Student: The target is an immunity protein 30 domain-containing protein from Treponema: MNELIKKYIELLFSEGNKNKRDIIINLGLLIEKNTDKENPTDYVQLLPSDLLVVNLSEEEKNYILDELIYFLSKGRNYYDSVIWAIGKSYDEKFIEKALETVIHEKLYVYKDVLQQINFVVDIIKSEKIDELLSTINLMLKFG

The starting minibinder is: MYLRRSGPARRVSDEEFEELVRAFMEEPSWEKLARILDALGLEVNPRSYDDLIADVREAFGVSGSVDYEEMKRLVAEYLRELWREKRR

Structure prediction before any mutation:
């Protein structure tokens, strides 16, 4: 495991770190840089220079994504940033896990979360994602 | 335009705005971009980066891959154009 990645994850979960949004955004940009795709959103790297040279293995990328899912589930705020970062994987599995977490933790009550969900689902489509969106819409109707 | 208005812009001078763009060009970061968007009176959230790139691509007719330095330059040019339009 790259030591810089371990440090970023440590800072993400540190109670004293006030810069968690920056950490989450940088992790999302790092995921995007290291995703094998022909995606036009991969044109500008806003990464700090020390992260720009980092190449993630698939296992390191999945580790970061699992930690972001866990962070989302723990009610630590920054929900829209975390959902955005997970979306940069372009990975149906992780996007589904993010939506499941939004449902279970009732994060759909936040307007910025709903806005970010709409962006993420425009990137990738699946039958399961459609089912999860339908569930969210039903929850909004009854809530 | 994909970027969204947020309300009254932070008051900055022309010189301060150019300094923000130059710092961004030297070493891009989310924090520097957020300050520029805030000065322009534009919404700052994670989607703002994607919306900015979409606006830049539309403004300059970019349909394929562009290398890092070229896209960075186009972003800076676009941000300066938005500043000029804001000043009218």
């Amino acid at each position: 495991m790259n030591e810089l990645i371990k440090k970023y994850i440590e800072l993400l979960f540190s109670e004293g770190n006030k810069n968690k949004r920056d950490i989450i955004i940088n992790l999302g940009l790092l995921i995007e840089k290291n995703t094998d795709k022909e995606n036009p959103t991969d044109y500008v790297q806003l990464l700090p220079s020390d992260l720009l040279v980092v190449n993630l293995s698939e296992e390191e990328k999945n580790y970061i994504l699992d930690e972001l899912i866990y962070f989302l589930s723990k009610g630590r705020n920054y929900y829209d940033s975390v959902i955005w970062a997970i979306g940069k994987s372009y990975d149906e599995k992780f996007i589904e896990k993010a939506l499941e977490t939004v449902i279970h933790e009732k994060l759909y009550v936040y307007k910025d979360v709903l806005q970010q969900i709409n962006f993420v689902v425009d990137i990738i489509k699946s039958e399961k994602i459609d089912e999860l969106l339908s569930t969210i819409n039903l929850m909004l109707k009854f809530g | 335009m994909y970027l969204r208005r947020s309300g009254p812009a932070r008051r900055v001078s022309d010189e301060e705005f150019e300094e923000l763009v130059r710092a961004f060009m030297e070493e891009p970061s989310w924090e520097k971009l957020a300050r520029i968007l805030d000065a322009l009176g534009l919404e700052v959230n994670p989607r703002s980066y994607d919306d900015l790139i979409a606006d830049v691509r539309e403004a300059f007719g970019v349909s394929g891959s562009v290398d890092y330095e070229e896209m960075k330059r186009l972003v800076a040019e676009y941000l300066r154009e938005l500043w000029r339009e804001k000043r009218r």

Where do they meet?

Tutor: On a mostly helical target surface, where hydrophobic Ile25, Tyr43, Leu46, Trp84 and Phe119 lie among charged Asp22, Asp42 and Lys88. All structures and binding effects here are computed, not measured. Each mutant is built on and compared with the baseline, the best design so far.

Student: Is binding preserved in the p.Pro46Asp + p.Ser65Ile mutant?

Tutor: No, predicted binding falls sharply, and no reliable pose emerges. Binder Pro46 sits in a loop against target Ile25, Asp80, Ser81 and Trp84, while Ser65 has no lasting contact. An aspartate beside target Asp80 may be repelled.

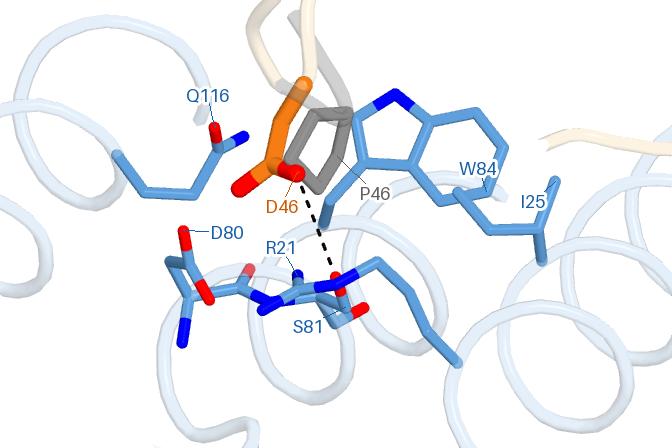
p.Pro46Asp near target Ile25, Asp80 and Trp84, with the old side chain gray, the new orange and target residues blue. The close-ups each come from a single predicted structure, whose polar contacts are dashed; the discussion ignores those that don't recur across predictions.

Student: Is binding enhanced by p.Asn45Lys + p.Pro46Tyr + p.Arg47Tyr + p.Tyr49Trp?

Tutor: No, it is predicted to be greatly diminished, with the pose uncertain. Binder Tyr49, in helix 3, normally rests on target Leu29, Val44 and Leu46. Three bulky new rings so close together may not fit.

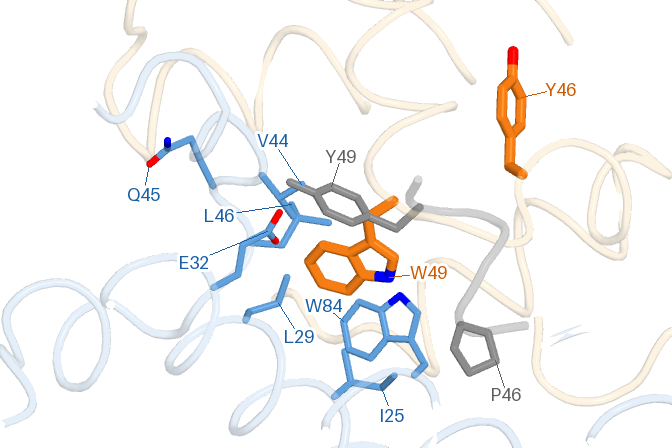
p.Tyr49Trp and p.Pro46Tyr near target Ile25, Leu46 and Trp84.

Student: Tell me whether p.Trp30Phe + p.Arg47Thr + p.Asp50Glu + p.Ala54Arg affects binding.

Tutor: It doesn't appear to in the prediction, so the baseline stays. In a shifted pose, binder Phe30 meets target Arg21, Asp22 and Ile25. Binder Glu50 keeps the salt bridge to target Lys88 but trades a hydrogen bond with Trp84 for one with Tyr43.

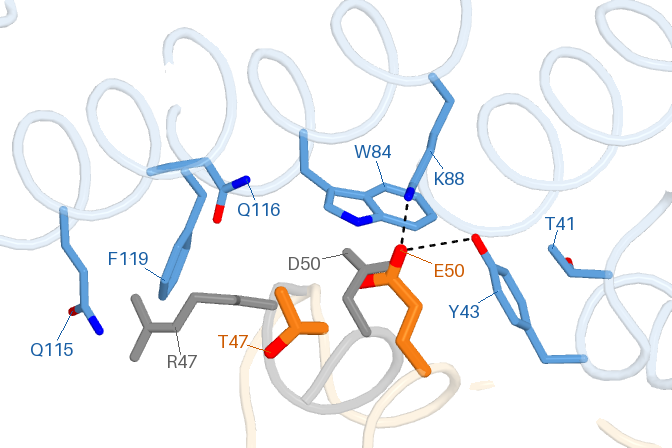
p.Asp50Glu and p.Arg47Thr near target Tyr43, Lys88 and Phe119.

Student: Does binding survive p.Pro28Leu + p.Glu43Lys + p.Gly64Ser?

Tutor: It is predicted to drop steeply, leaving no trustworthy pose. Of these loop residues, only binder Pro28 steadily touches the target, at Leu46. Its rigid ring may hold the loop in shape.

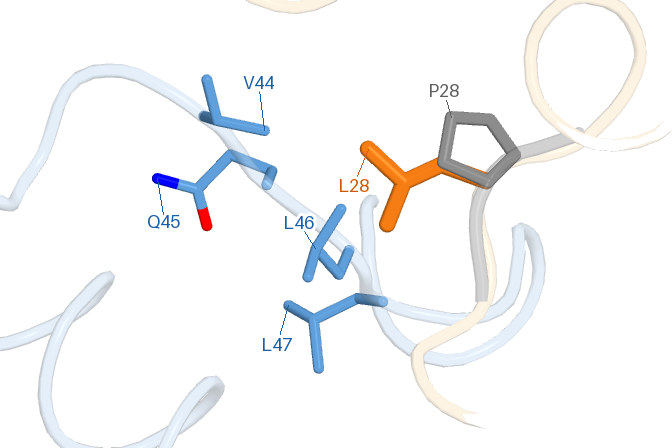
p.Pro28Leu, laid onto the earlier pose, near target Leu46.

Student: Does p.Pro28Leu + p.Pro46Val + p.Tyr49Glu + p.Tyr68Phe enhance binding?

Tutor: No, modelled binding is far weaker, again without a dependable pose. The binder loses two contacting prolines, Tyr49's hydrophobic ring and the Tyr68 hydroxyl that probably bonds to target Gln45's backbone. Any could be responsible.

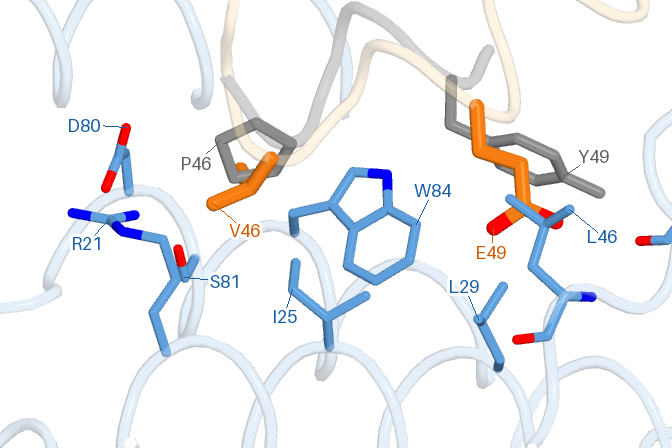
p.Tyr49Glu and p.Pro46Val, laid onto the earlier pose, near target Leu29, Leu46 and Trp84.

Student: Tell me whether p.Ser29Gln + p.Asp50Glu + p.Ser65Pro + p.Val75Ala makes a difference.

Tutor: Hardly any is predicted, so the baseline stands. The pose moves, but binder Glu50 bonds to target Trp84 and Lys88 as aspartate does. The other three only graze the target.

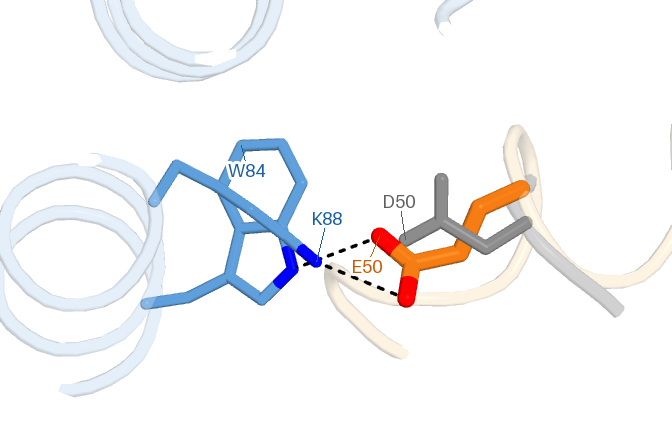
p.Asp50Glu near target Trp84 and Lys88, with the old binder laid onto the new pose.

Student: Is binding preserved with p.Arg47Trp + p.Val75Tyr?

Tutor: No, the prediction is reduced binding and an unresolved pose. Binder Arg47 lies against target Phe119, and Val75 brushes target Val44. Large, stiff rings may crowd either spot.

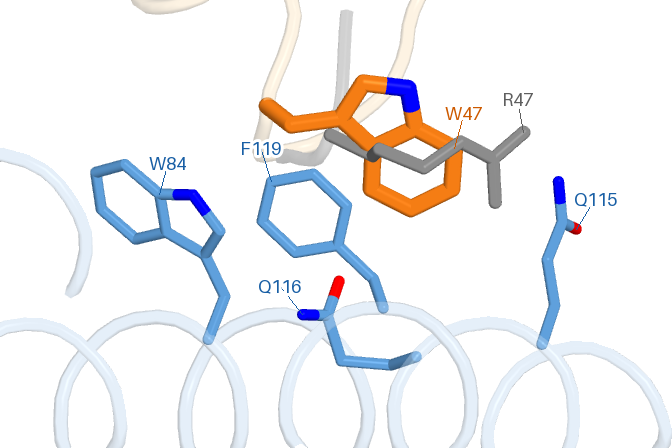
p.Arg47Trp near target Trp84, Gln116 and Phe119.

Student: Is binding enhanced by p.Glu27Leu + p.Arg57Lys?

Tutor: No, it is predicted to diminish, with no convincing pose. Leucine cannot reproduce binder Glu27's hydrogen bond to target Ser49, a likelier cause than the mild change at binder Arg57, which has no stable contact here.

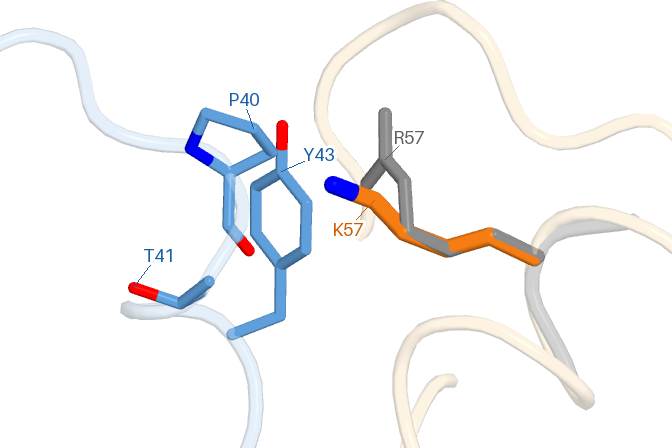
p.Arg57Lys, laid onto the earlier pose, near target Thr41 and Tyr43.

Student: Tell me whether p.Trp30Phe + p.Glu31Ser + p.Arg47Gln affects binding.

Tutor: It seems to: predicted binding improves greatly, making this the baseline. In helix 2, binder Glu31 sat near the like charge of target Asp22, whereas Ser31 hydrogen-bonds to it through side chain and backbone. As the pose shifts, binder Phe30 covers target Arg21 and Ile25, and Gln47 stays on target Phe119. Relieving that repulsion plausibly helps, though no mutant isolates it.

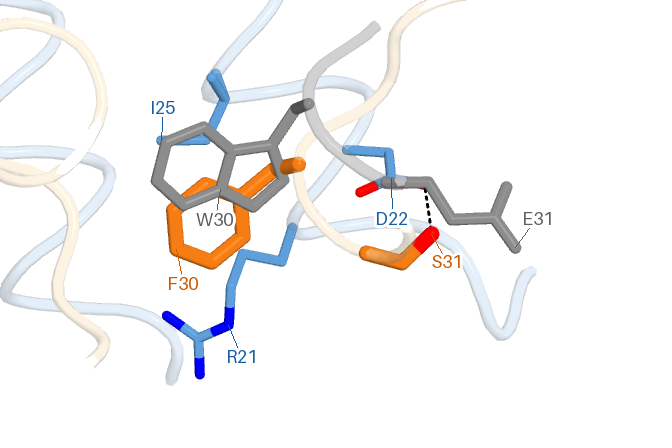
p.Trp30Phe and p.Glu31Ser near target Arg21, Asp22 and Ile25.

Student: Is binding preserved with p.Pro28Arg + p.Gln47Leu + p.Lys72Ile?

Tutor: No, it is much reduced in the model. Binder Arg28 and Leu47 touch more of the target than their predecessors, but binder Glu27 loses target Pro48 and the Ser49 backbone. Extra contacts may not compensate for a disturbed loop.

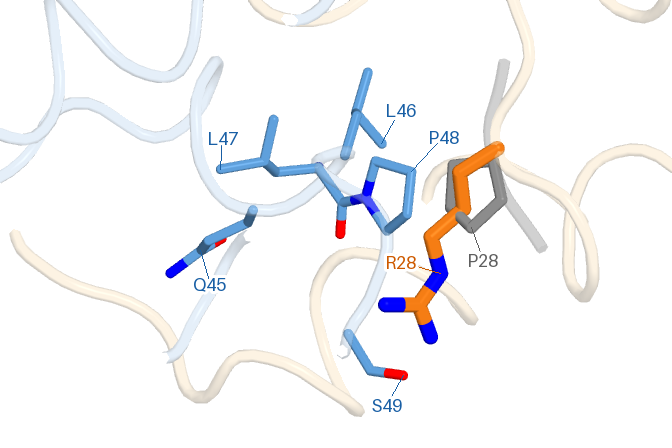
p.Pro28Arg near target Leu46, Leu47 and Pro48.

Student: Does p.Pro28Arg + p.Phe30Trp + p.Gln47Arg enhance binding?

Tutor: No, a large loss is predicted. The restored binder Trp30 and Arg47 still reach target Ile25 and Phe119, but Glu27 loses the same contacts again. That casts suspicion on the shared replacement, p.Pro28Arg.

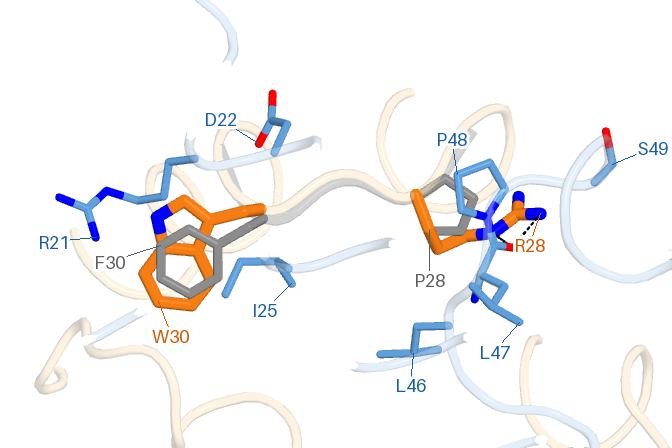
p.Phe30Trp and p.Pro28Arg near target Asp22, Ile25 and Leu46.

Student: Tell me whether p.Ser29Gln + p.Asp50Glu + p.Tyr68Ala + p.Lys72Arg changes binding.

Tutor: It seems to: modelled binding improves, and this becomes the baseline. Binder Gln29 hydrogen-bonds to target Asn26, and Glu50 to both Tyr43 and Trp84 while still pairing with Lys88. In helix 4, binder Ala68 gives up most of tyrosine's packing, and Arg72 takes over its bond to target Leu47's backbone. Binder Arg57 also gains a salt bridge to target Asp42. Gln29 and Glu50 brought no gain in an earlier combination, so context probably matters.

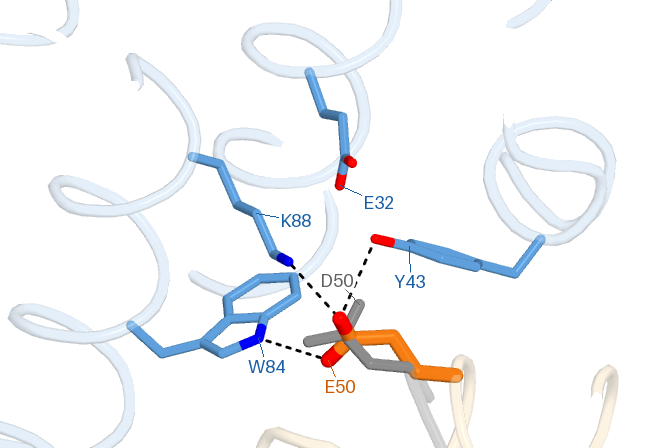
p.Asp50Glu near target Tyr43, Trp84 and Lys88.

Student: Is binding preserved with p.Gln29Thr + p.Asn45Asp + p.Gln47His + p.Tyr49Phe?

Tutor: No, predicted binding is far weaker. Binder Thr29 loses the bond to target Asn26, perhaps being too short. Binder His47 and Phe49 keep the old contacts and Asp45 makes none, so contacts explain the drop only partly.

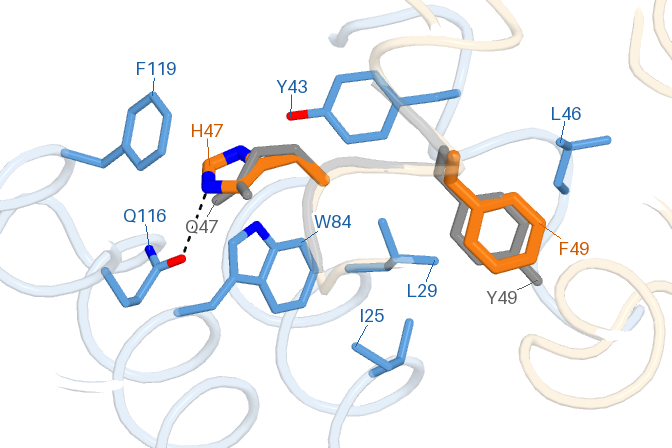
p.Tyr49Phe and p.Gln47His near target Leu46, Gln116 and Phe119.

Student: Is binding enhanced by p.Asp51Tyr + p.Ile53Ala?

Tutor: Yes, it is predicted to be, giving a new baseline. Binder Tyr51 merely skims target Phe119. Binder Ala53 keeps target Tyr43 but releases Asp42 and Leu46, while binder Met71 and Val75 settle onto that leucine and Arg72 bonds to target Ser49. The smaller side chain may let helix 4 sit closer.

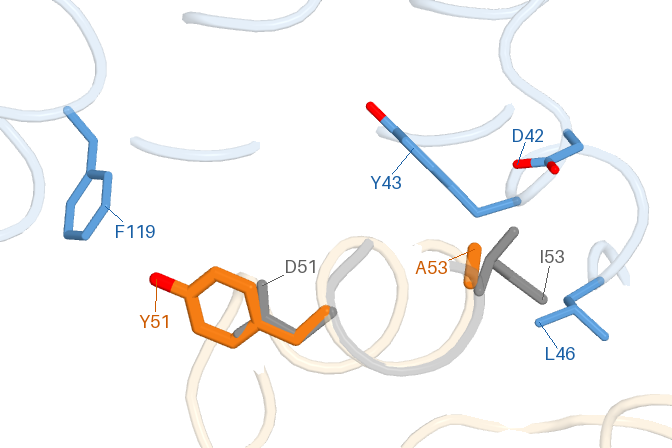
p.Ile53Ala and p.Asp51Tyr near target Tyr43, Leu46 and Phe119.

Student: Tell me whether p.Phe30Asn + p.Glu50Trp + p.Arg57Tyr affects binding.

Tutor: It seems to: computed binding weakens drastically. The binder's salt bridges to target Lys88 and Asp42 vanish, along with Glu50's hydrogen bonds, and Asn30 loses the ring's contact with target Arg21. Neutral rings probably substitute poorly for paired charges.

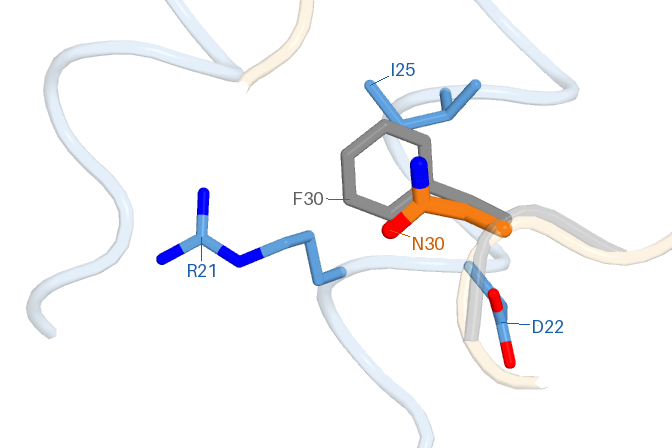
p.Phe30Asn near target Arg21, Asp22 and Ile25.

Student: Does binding hold up with p.Gln29Ile + p.Ala53Tyr?

Tutor: No, a steep decline is predicted. Binder Ile29 cannot hydrogen-bond to target Asn26, and Tyr53 puts bulk back against target Asp42 and Leu46. Binder Glu27 also loses its hold, suggesting poorer seating.

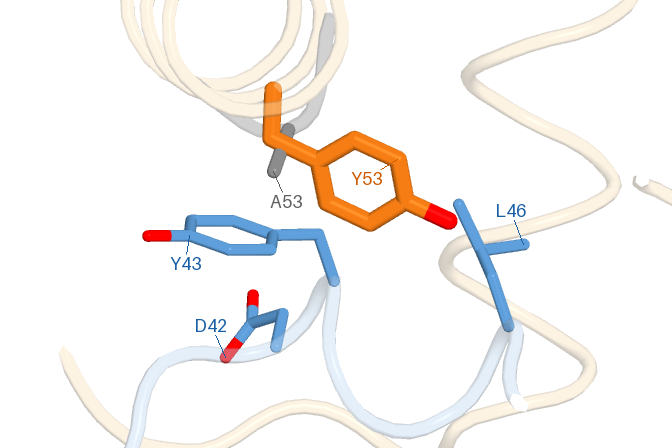
p.Ala53Tyr near target Asp42, Tyr43 and Leu46.

Student: Is binding enhanced by p.Pro28Phe + p.Pro46Phe?

Tutor: No, it is greatly diminished in the prediction. The rings keep most of the prolines' partners, including target Leu46 and Trp84, yet binder Glu27 detaches. Proline's shape may matter more than hydrophobic area.

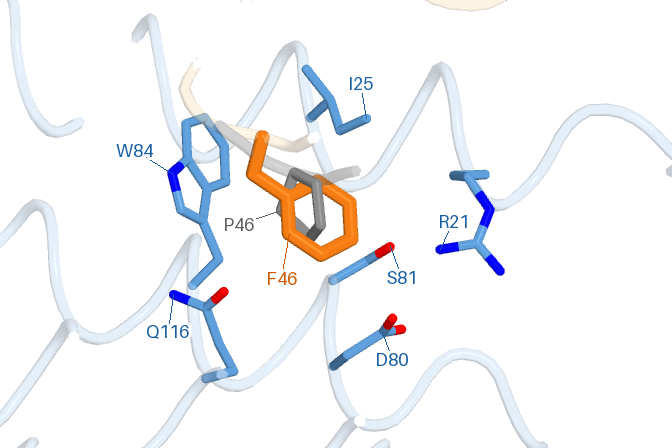
p.Pro46Phe near target Ile25, Asp80 and Trp84.

Student: Tell me whether p.Glu27His + p.Gln29Asn + p.Ala68His affects binding.

Tutor: It seems to: predicted binding weakens. Binder His68 adds bonds to target Gln45 and Ser49, but His27 loses the Ser49 backbone, Asn29 misses target Asn26, and binder Arg72 releases target Leu47. The losses apparently outweigh the gains.

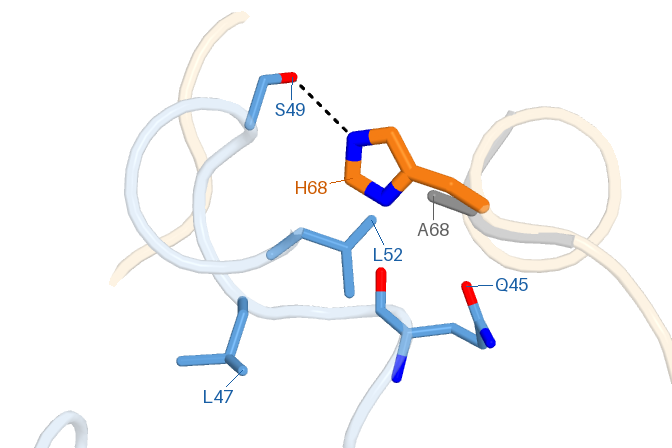
p.Ala68His near target Gln45, Ser49 and Leu52.

Student: Which design comes out best?

Tutor: The baseline reached with p.Asp51Tyr + p.Ile53Ala, which has a confidently modelled interface and far better predicted binding than the start: MYLRRSGPARRVSDEEFEELVRAFMEEPQFSKLARILDALGLEVNPQSYEYLAADVREAFGVSGSVDAEEMRRLVAEYLRELWREKRR

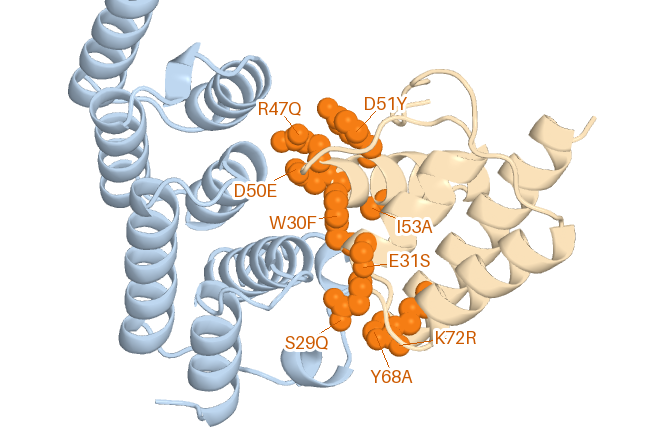
The final complex, target pale blue and binder pale orange, with side chains that differ from the start as orange spheres.

Student: What does this target want from a binder?

Tutor: The predictions favor matched polar partners: binder Ser31 for target Asp22, Gln29 for Asn26, Glu27 for the Ser49 backbone, Gln47 for Gln116, Glu50 for Tyr43, Trp84 and Lys88, Arg57 for Asp42, and Arg72 for the Leu47 backbone and Ser49.

For packing, they favor binder Phe30 and Tyr49 on target Ile25, Pro46 on target Trp84, and Pro28, Met71 and Val75 around target Leu46, with small residues at binder positions 53 and 68.

They disfavor an acid facing target Asp22, replacing either of those prolines, and trading paired charges for bulky rings. Since replacements always come in groups, each single-position preference remains an inference.